# Designing an antibody Fv against the GspE N-terminal domain-containing protein

The target was a type II secretion system protein GspE N-terminal domain-containing protein from Spirochaetota.

Target sequence: MGSTAKPTERIGEFLVRIGALTSVQADEVLAAQRKQPGKLFGELAIELGFINDEAVNRYLEAKDKGENLNNG

Starting Fv, numbered sequentially along each chain: VH: QVQLQESGPGLVKPSETLSVTCTVSGGSIDFDHYALGWIRQPPGKGLEWIGSIYHGLSTIYNPSLKSRVTISVDTSKNQFSLKLSSVTAADTAVYYCARITMFVKLRRPLTYDLVIRHWGQGTLVTVSS VL: DIQMTQSPSTLSASVGDSVTITCRASQSIDDELAWYQQKPGKAPKLLIYKASTLGSGVPSRFSGSGSGTEFTLTISSLQPDDFATYYCQQSDGGILTFGQGTKLEIK

Predicted structure:
């Protein structure tokens, strides 16, 4: 399980997989997002104090790597 | 593998509305830290951002075009579209759709560094009588 | 409104040369600058983001530097494939602004 994201992997799934969030924390972020549907997952996770910007940006960079490998 | 493809009429008459649609394939439209946008390039000239649409369908448009631009999304068709009203010959350009990555900057409030990693192939739209 | 000014507009160079393209912002944009490469008839391709981070699959002969208002793209040991037009781009306030472009031509 490397730092690359799978093509269909969502941000919460990735962050749990790499250990940046626990499953409980990811569920809390999703619950917060349902109450504030105009806010992004990563934004809420940062506001709740679970992660910083580095974790969100790791997901986005990992997603790009996964998509480029599929272009191969 | 996410791909973007523009489609629409290649010729539009002056004063009418230019319309281009971008079809997303290889994945669903996802607004969680991504935006969707339009960029144009007149023949032989530089790139001009037209506008972007974000989660919750909020939009930001280039101030020089704002009064004439509408960007919309149809998630059931996995498409998003550009409409540019009251066109003139100056609107002749290659039109690109884009998926924009929203890298987070830790600030108060949070801000985003917007980077275009995914471009459509582009489609030429000519405004001519 | 942030203006982005590239220099030079056109640059002639030979295979094997090293070249530098500059981009100046009308006000500080921190490190929020991207560089794109565009070949005739093709969509632009991301080279550099966050001023100095290489995009995925981009050769290491491309490098970016700068912060604040002045930024450079350096291409060392030019290859035939590098003759193209280059654009910088900023995104402060959700508004994307491109520089006017630099055409890199074979001498």
């Amino acid at each position: 399980m490397g730092s690359t994201a799978k093509p269909t992997e969502r941000i919460g799934e990735f962050l749990v997989r790499i250990g940046a969030l626990t499953s409980v924390q990811a569920d809390e972020v999703l619950a917060a997002q349902r109450k504030q549907p105009g806010k992004l997952f990563g934004e809420l996770a940062i506001e709740l104090g679970f992660i910083n910007d580095e974790a969100v940006n790791r997901y986005l960079e990992a997603k790009d790597k996964g998509e480029n490998l599929n272009n191969g | 593998q996410v791909q973007l493809q523009e489609s629409g009429p290649g010729l539009v008459k002056p004063s009418e509305t230019l319309s281009v649609t971008c079809t997303v394939s290889g994945g669903s439209i996802d607004f969680d830290h991504y935006a969707l946008g339009w960029i144009r390039q007149p023949p032989g000239k530089g790139l001009e951002w037209i506008g972007s649409i974000y989660h919750g369908l909020s939009t930001i448009y280039n101030p020089s075009l704002k009064s004439r631009v509408t960007i919309s999304v149809d998630t059931s068709k996995n498409q998003f579209s550009l409409k540019l009203s009251s066109v003139t010959a100056a609107d002749t350009a290659v039109y690109y759709c884009a998926r924009i990555t929203m890298f987070v900057k830790l600030r108060r409030p949070l801000t985003y560094d917007l980077v275009i990693r995914h471009w459509g192939q582009g489609t030429l739209v000519t405004v001519s009588s | 409104d942030i203006q982005m000014t590239q220099s030079p507009s056109t640059l002639s160079a030979s295979v094997g040369d090293s070249v530098t393209i500059t981009c100046r912002a009308s006000q500080s944009i921190d490190d929020e600058l991207a560089w794109y490469q565009q070949k005739p008839g093709k969509a632009p391709k991301l080279l550099i983001y966050k001023a100095s981070t290489l995009g995925s699959g981009v050769p290491s002969r491309f490098s970016g530097s700068g912060s604040g208002t002045e930024f450079t793209l350096t291409i060392s040991s030019l290859q035939p494939d590098d003759f193209a037009t280059y654009y910088c781009q900023q995104s402060d306030g959700g508004i994307l602004t491109f520089g006017q472009g630099t055409k890199l031509e074979i001498k």

All structures and outcomes here came from computational prediction rather than measurement, and real binding may differ.

## 1. VL Tyr49→Glu

Checked in silico against the starting design, the first template, VL Tyr49→Glu looked like a wash. The framework tyrosine had hydrogen-bonded to target Glu61, whereas glutamate put a like charge beside it. Elsewhere, VH Asp32 moved from target Phe41 to Arg10 and Ile11, and VH Asp30 switched its salt bridge from target Arg10 to Lys63. These shifts may have offset any repulsion. The template was unchanged.

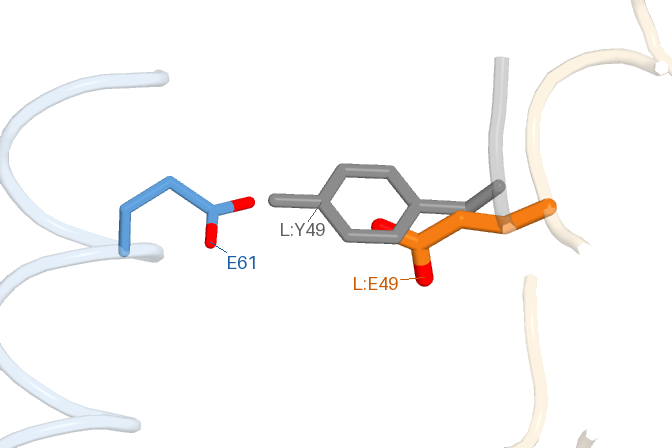
VL Tyr49→Glu beside target Glu61, with the old side chain gray, the new one orange and target residues blue. In every panel, a dashed line is a polar contact in that particular model; the text goes by what most predictions agree on, which may be fewer bonds.

## 2. VH Asp32→Glu

With VH Asp32→Glu included, the binder was predicted to underperform the template. In CDR-H1, aspartate had hydrogen-bonded to target Gln33 and the Phe41 backbone. Glutamate kept the backbone bond and formed a salt bridge with target Arg10, but let go of Gln33. VH Asp30 lost its own bridge to Arg10, and VH His33 lost its bond to the target Gly42 backbone. The extra methylene probably disturbed a closely fitted loop, and the change was dropped.

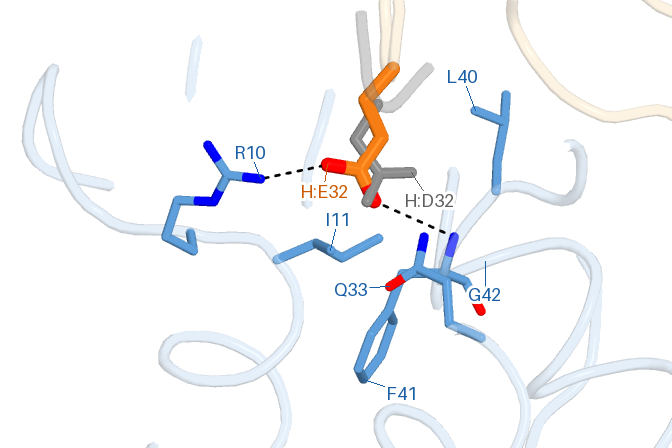
VH Asp32→Glu with target Arg10, Ile11, Gln33, Leu40, Phe41 and Gly42.

## 3. VH Asp32→Tyr

The VH Asp32→Tyr variant's predicted binding fell far below the template's. The complex could not be modelled reliably, leaving no new contacts to inspect. A bulky ring was presumably a poor substitute for the short carboxylate that had bonded to target Gln33 and Phe41. Asp32 stayed.

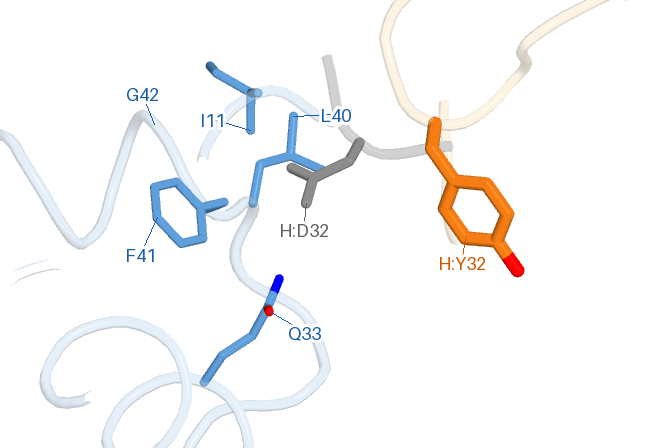
VH Asp32→Tyr with target Ile11, Gln33, Leu40, Phe41 and Gly42.

## 4. VH Tyr112→Arg/Arg117→Asn

When VH Tyr112→Arg/Arg117→Asn was made in CDR-H3, predicted binding went up. Tyr112 had simply rested against target Leu40. Arginine kept that contact and added a hydrogen bond to the target Gly38 backbone and a salt bridge to Glu43, making use of both its aliphatic stem and its charged tip. Asn117, by contrast, only grazed target Asp64, giving up the old arginine's salt bridge there and its bond to the Leu60 backbone. The contacts pointed to Arg112, although this variant could not separate the changes. It became the template.

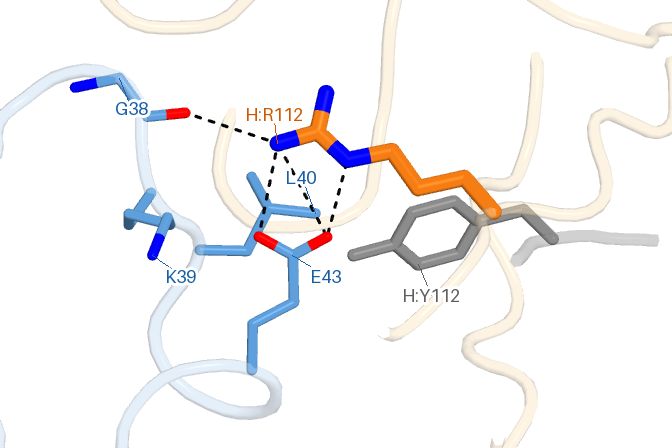
VH Tyr112→Arg with target Gly38, Lys39, Leu40 and Glu43.

## 5. VH Val104→Gly

With VH Val104→Gly introduced, the computed verdict was severe impairment. This CDR-H3 valine had nestled against target Glu43, Ile46 and Val56, and without it no dependable pose emerged. Glycine removes a hydrophobic side chain and loosens the backbone, and either effect could have been responsible. Val104 was kept.

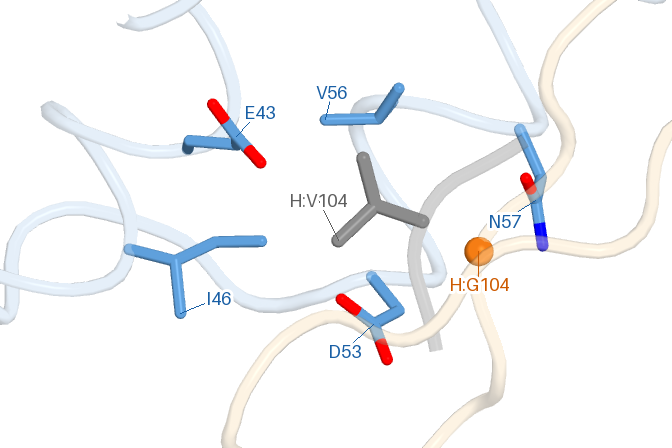
VH Val104→Gly with target Glu43, Ile46, Asp53, Val56 and Asn57.

## 6. VH Phe103→Leu

In silico, VH Phe103→Leu looked like a downgrade. The CDR-H3 phenylalanine had lain against target Asn57 and Leu60, which leucine hardly reached. Hydrophobicity alone seemed insufficient, and this helix face probably called for the breadth of the ring. The template retained Phe103.

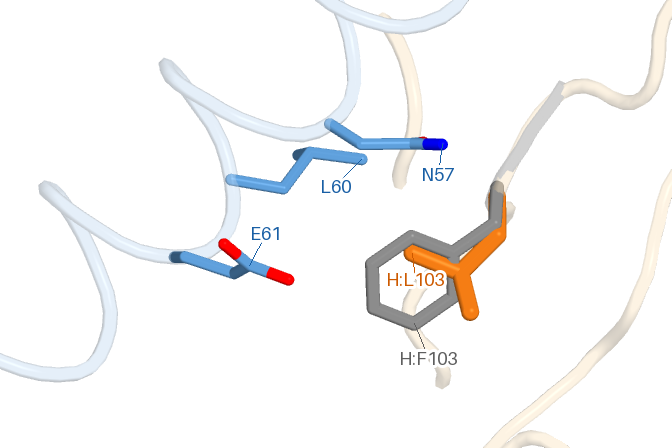
VH Phe103→Leu with target Asn57, Leu60 and Glu61.

## 7. VH Phe31→Tyr

As long as it carried VH Phe31→Tyr, the binder was expected to outbind the template. The CDR-H1 phenylalanine had only brushed target Leu40. Tyrosine hydrogen-bonded to the target Pro7 backbone and settled against Thr8, Arg10 and Lys63. VH Asp30 gained a backbone hydrogen bond with target Arg10, while VH His55 lost its bond to the target Pro37 backbone. The added hydroxyl apparently anchored an underused ring on the target's N-terminal loop. This variant became the template.

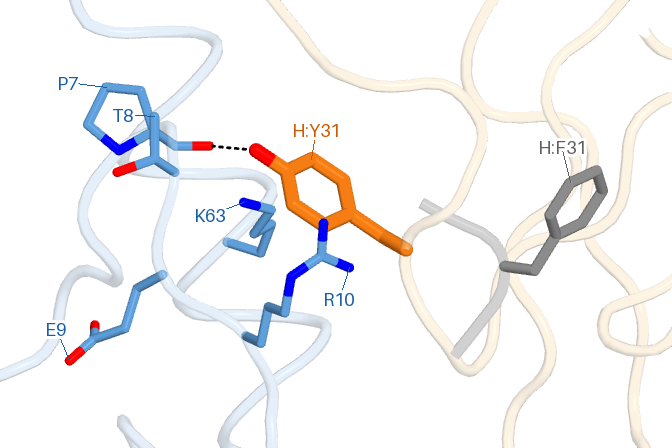
VH Phe31→Tyr with target Pro7, Thr8, Glu9, Arg10 and Lys63, the old binder laid onto the new pose.

## 8. VH Asn117→Arg

The VH Asn117→Arg variant outperformed the template in predicted binding. Asparagine had by now formed a hydrogen bond to target Asp64. The restored arginine made salt bridges to Glu61 and Asp64 and bonded to the Leu60 backbone, and VH Phe103 gained contact with Glu61. A long cation evidently suited this acidic stretch of helix. The result also suggested that variant 4 had owed its gain to Arg112. Arg117 was carried forward in the new template.

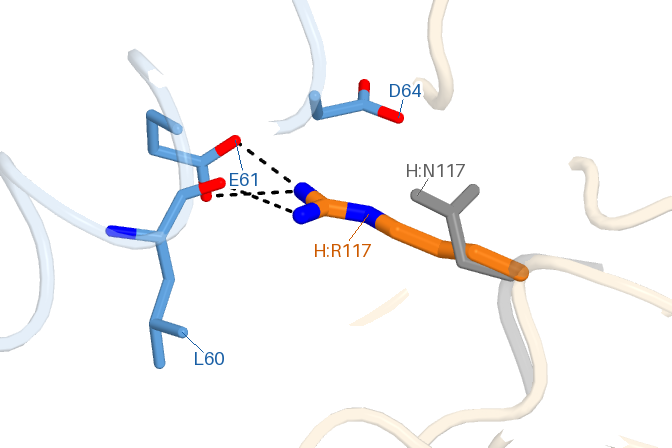
VH Asn117→Arg with target Leu60, Glu61 and Asp64.

## 9. VH Arg117→Lys

When VH Arg117→Lys was made, predicted binding stayed put. Lysine kept the salt bridge to target Asp64 but not the links to Glu61 or the Leu60 backbone. VH Phe103 and VL Tyr49 also lost touch with Glu61. Together with the asparagine result, this suggested that a positive charge at Asp64 mattered more than arginine's additional bonds. The template kept Arg117.

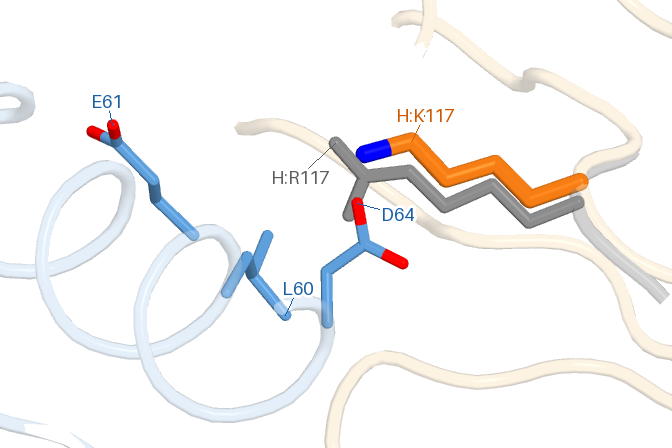
VH Arg117→Lys with target Leu60, Glu61 and Asp64.

## 10. VL Lys50→Arg

For VL Lys50→Arg, the computed verdict was no real change. The CDR-L2 lysine had made only glancing contact with target Asn57, while arginine reached Glu61 and formed a salt bridge. That glutamate was already paired with VH Arg117, so another partner may have had little to add. The change was not adopted.

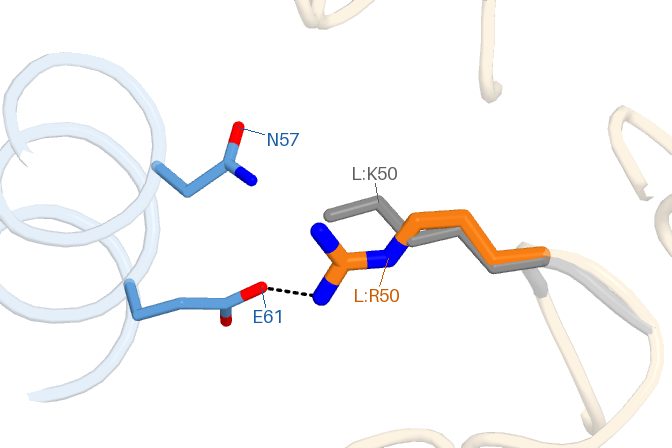
VL Lys50→Arg with target Asn57 and Glu61.

## 11. VH Tyr31→Thr

Checked in silico, VH Tyr31→Thr looked like a major downgrade. The model found no trustworthy arrangement for the complex. Threonine has a hydroxyl too, but is probably too short to reach the target Pro7 backbone and has no ring to lay against Thr8, Arg10 and Lys63. With phenylalanine also having done less well, the position seemed to need ring and hydroxyl together. Tyr31 stayed.

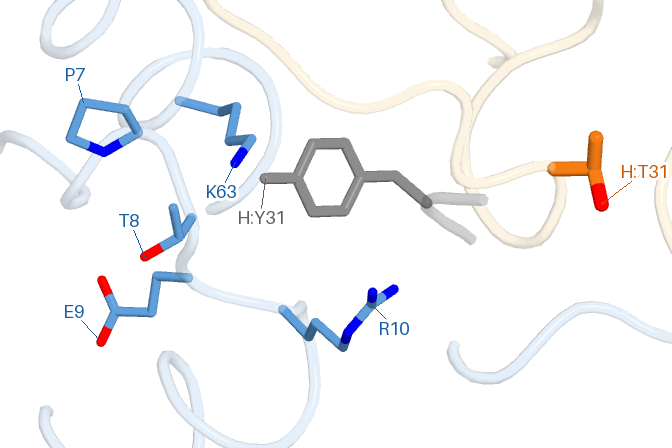
VH Tyr31→Thr with target Pro7, Thr8, Glu9, Arg10 and Lys63, the variant laid onto the earlier design's pose.

## 12. VH Tyr34→Ala/VL Ser56→Asp

With VH Tyr34→Ala/VL Ser56→Asp included, the binder was predicted to trail the template by a wide margin. Tyr34 in CDR-H1 had covered target Leu60 and Lys63, whereas alanine made no lasting contact. In CDR-L2, aspartate preserved the serine's hydrogen bond to target Asn68 but brought a negative charge close to Asp64. VH Tyr31 also came away from target Pro7 and Thr8. Lost packing and repulsion were both plausible causes, and neither was tested alone. The pair was discarded.

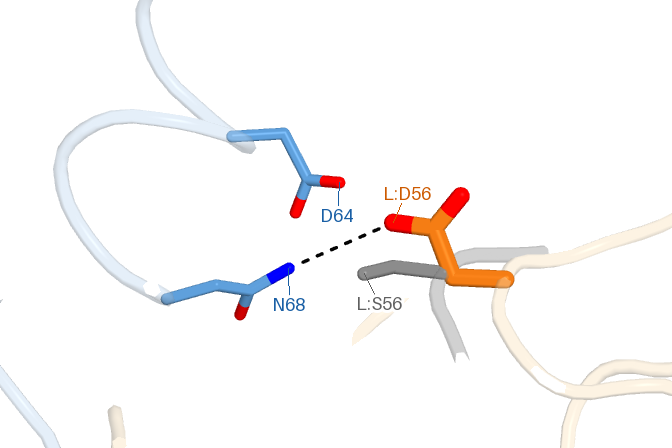
VL Ser56→Asp with target Asp64 and Asn68.

## 13. VH Leu106→Phe

The VH Leu106→Phe variant's predicted binding paralleled the template's. Both side chains at this CDR-H3 position leaned on target Ile46 and Asp53, and the phenylalanine added a hydrogen bond to Asp53 through its backbone. The site appeared to have room for a larger hydrophobe without rewarding it. Leu106 remained.

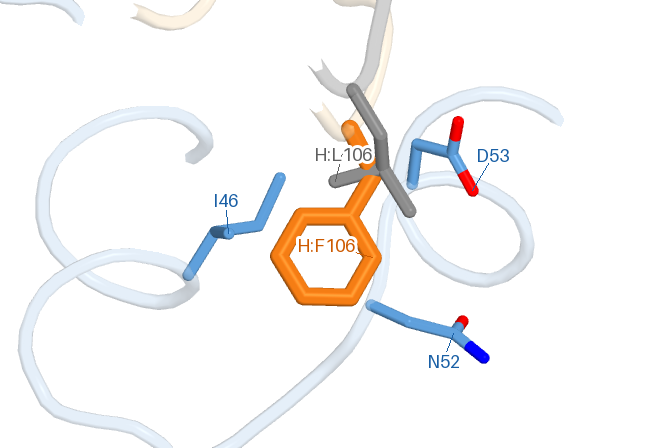
VH Leu106→Phe with target Ile46, Asn52 and Asp53.

## 14. VH Gly56→Ser

When VH Gly56→Ser was made, predicted binding held level. The CDR-H2 glycine had skimmed target Pro37, and serine just skimmed Pro37 and Gly38. VH Asp32 and His33 lost some packing around target Leu40 to Gly42, at no evident cost. A small side chain seemed to be tolerated, but the template was left as it was.

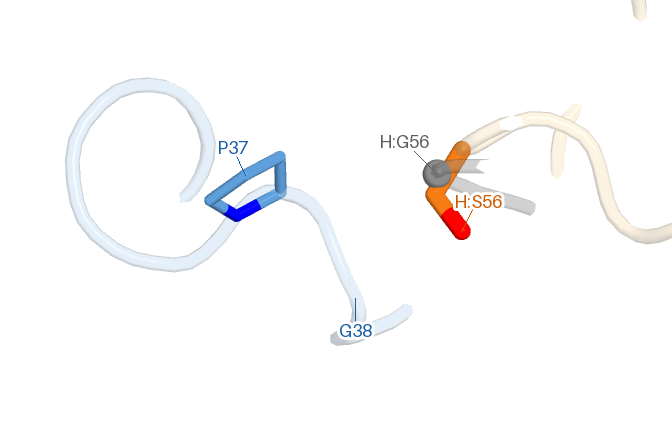
VH Gly56→Ser with target Pro37 and Gly38.

## 15. VH Arg99→Glu

With VH Arg99→Glu introduced, the computed verdict was heavy impairment. Arg99, at the base of CDR-H3, had formed a salt bridge with target Glu67, and the variant could not be placed on the target with any certainty. Reversing the charge probably turned that attraction into repulsion. Arg99 was retained.

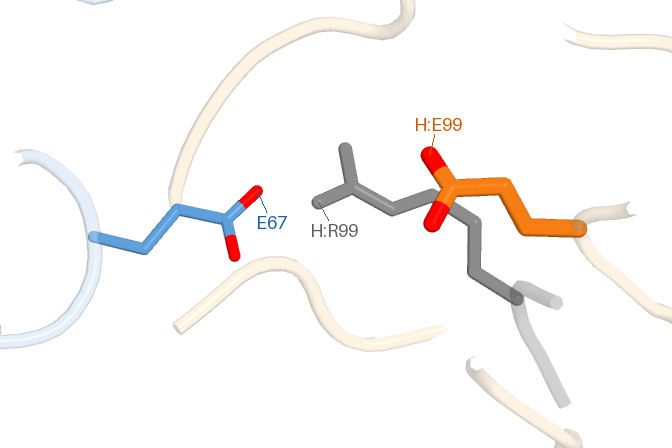
VH Arg99→Glu with target Glu67.

## 16. VH Asp32→Ile/Phe103→Asn

In silico, VH Asp32→Ile/Phe103→Asn looked like a steep downgrade. No credible pose was obtained. Isoleucine's side chain could not reproduce aspartate's hydrogen bonds to target Gln33 and Phe41, and asparagine lacked the ring that had spanned target Asn57, Leu60 and Glu61. Both positions had already proved sensitive, so the loss could not be assigned to either. Neither change was kept.

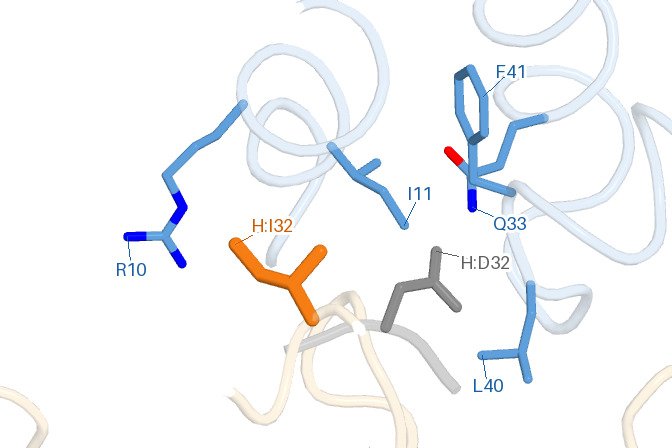
VH Asp32→Ile with target Arg10, Ile11, Gln33, Leu40 and Phe41.

## 17. VH Gly56→Ile

As long as it carried VH Gly56→Ile, the binder was expected to fall far short of the template. Where glycine had lightly touched target Pro37, isoleucine found no stable contact, and VH Asp32 lost its hold on target Leu40 and the Phe41 backbone. The contacts did not fully explain so large a drop. Since serine had been tolerated, the bulky, β-branched side chain may have distorted CDR-H2 and its neighboring loop. Gly56 stayed.

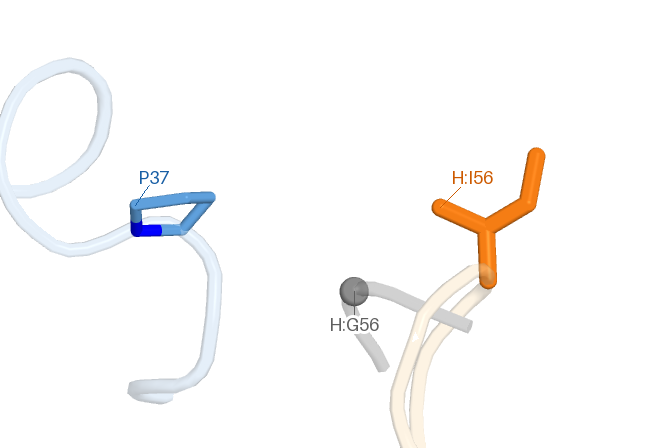
VH Gly56→Ile with target Pro37.

## 18. VH Arg99→Lys/Leu110→Ala

The VH Arg99→Lys/Leu110→Ala variant underperformed the template in predicted binding. Lysine preserved the salt bridge to target Glu67, and VH His118 gained a hydrogen bond to the same residue. Alanine, however, gave up the CDR-H3 leucine's packing against target Glu43 and Ile46. That loss was the likelier cause, though the changes were not tried separately. The template was unchanged.

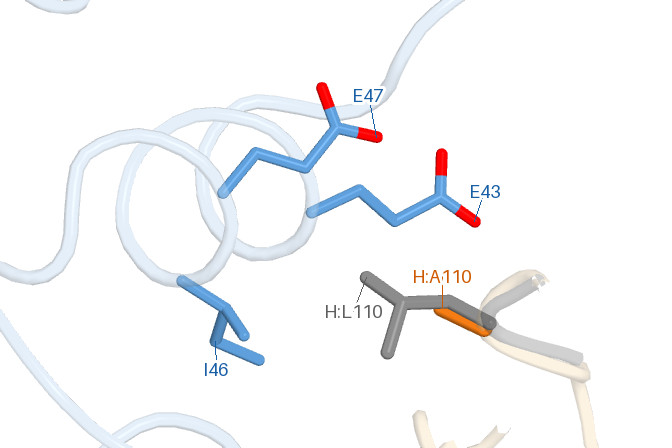
VH Leu110→Ala with target Glu43, Ile46 and Glu47.

## The final design

The best design overall was variant 8. With residue 117 back to arginine, it differed from the start only by VH Phe31→Tyr/Tyr112→Arg. It was predicted to bind far better than the starting Fv, and its interface was modelled with confidence.

Final sequence: VH: QVQLQESGPGLVKPSETLSVTCTVSGGSIDYDHYALGWIRQPPGKGLEWIGSIYHGLSTIYNPSLKSRVTISVDTSKNQFSLKLSSVTAADTAVYYCARITMFVKLRRPLTRDLVIRHWGQGTLVTVSS VL: DIQMTQSPSTLSASVGDSVTITCRASQSIDDELAWYQQKPGKAPKLLIYKASTLGSGVPSRFSGSGSGTEFTLTISSLQPDDFATYYCQQSDGGILTFGQGTKLEIK

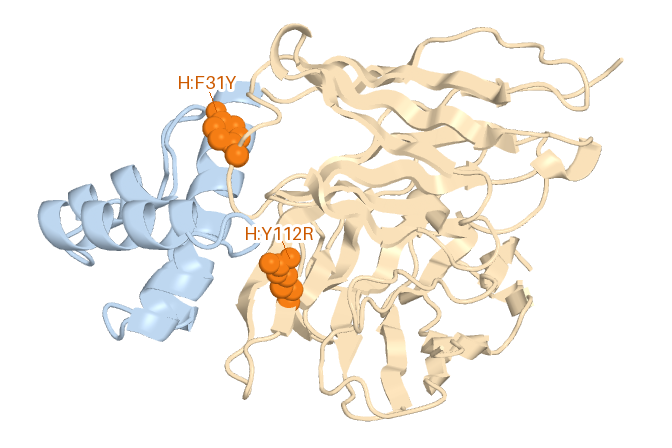
The whole final complex, with the target pale blue, the binder pale orange and the side chains that differ from the start as orange spheres.

## What the target wants from a binder

The predictions favored an interface carried by CDR-H1 and CDR-H3. In CDR-H1, they preferred tyrosine at VH 31, reaching the target Pro7 backbone, and a short aspartate at VH 32, bonding to target Gln33 and Phe41. VH His33 and Tyr34 supplied further packing, though neither was changed on its own.

In CDR-H3, they favored positive charges facing the target's acidic helices: VH Arg112 at Glu43, VH Arg99 at Glu67, and arginine or lysine at VH 117 for Asp64. Alongside these they favored hydrophobic packing, with an aromatic ring at VH 103 over target Leu60 and valine at VH 104. Near target Ile46, leucine or phenylalanine served at VH 106, and leucine was probably needed at VH 110.

They argued against shrinking VH 31, 103 or 104, enlarging VH 32, reversing the charge at VH 99 and putting a bulky branched residue at VH 56. The VL changes near target Glu61 made little predicted difference, even when they added a salt bridge.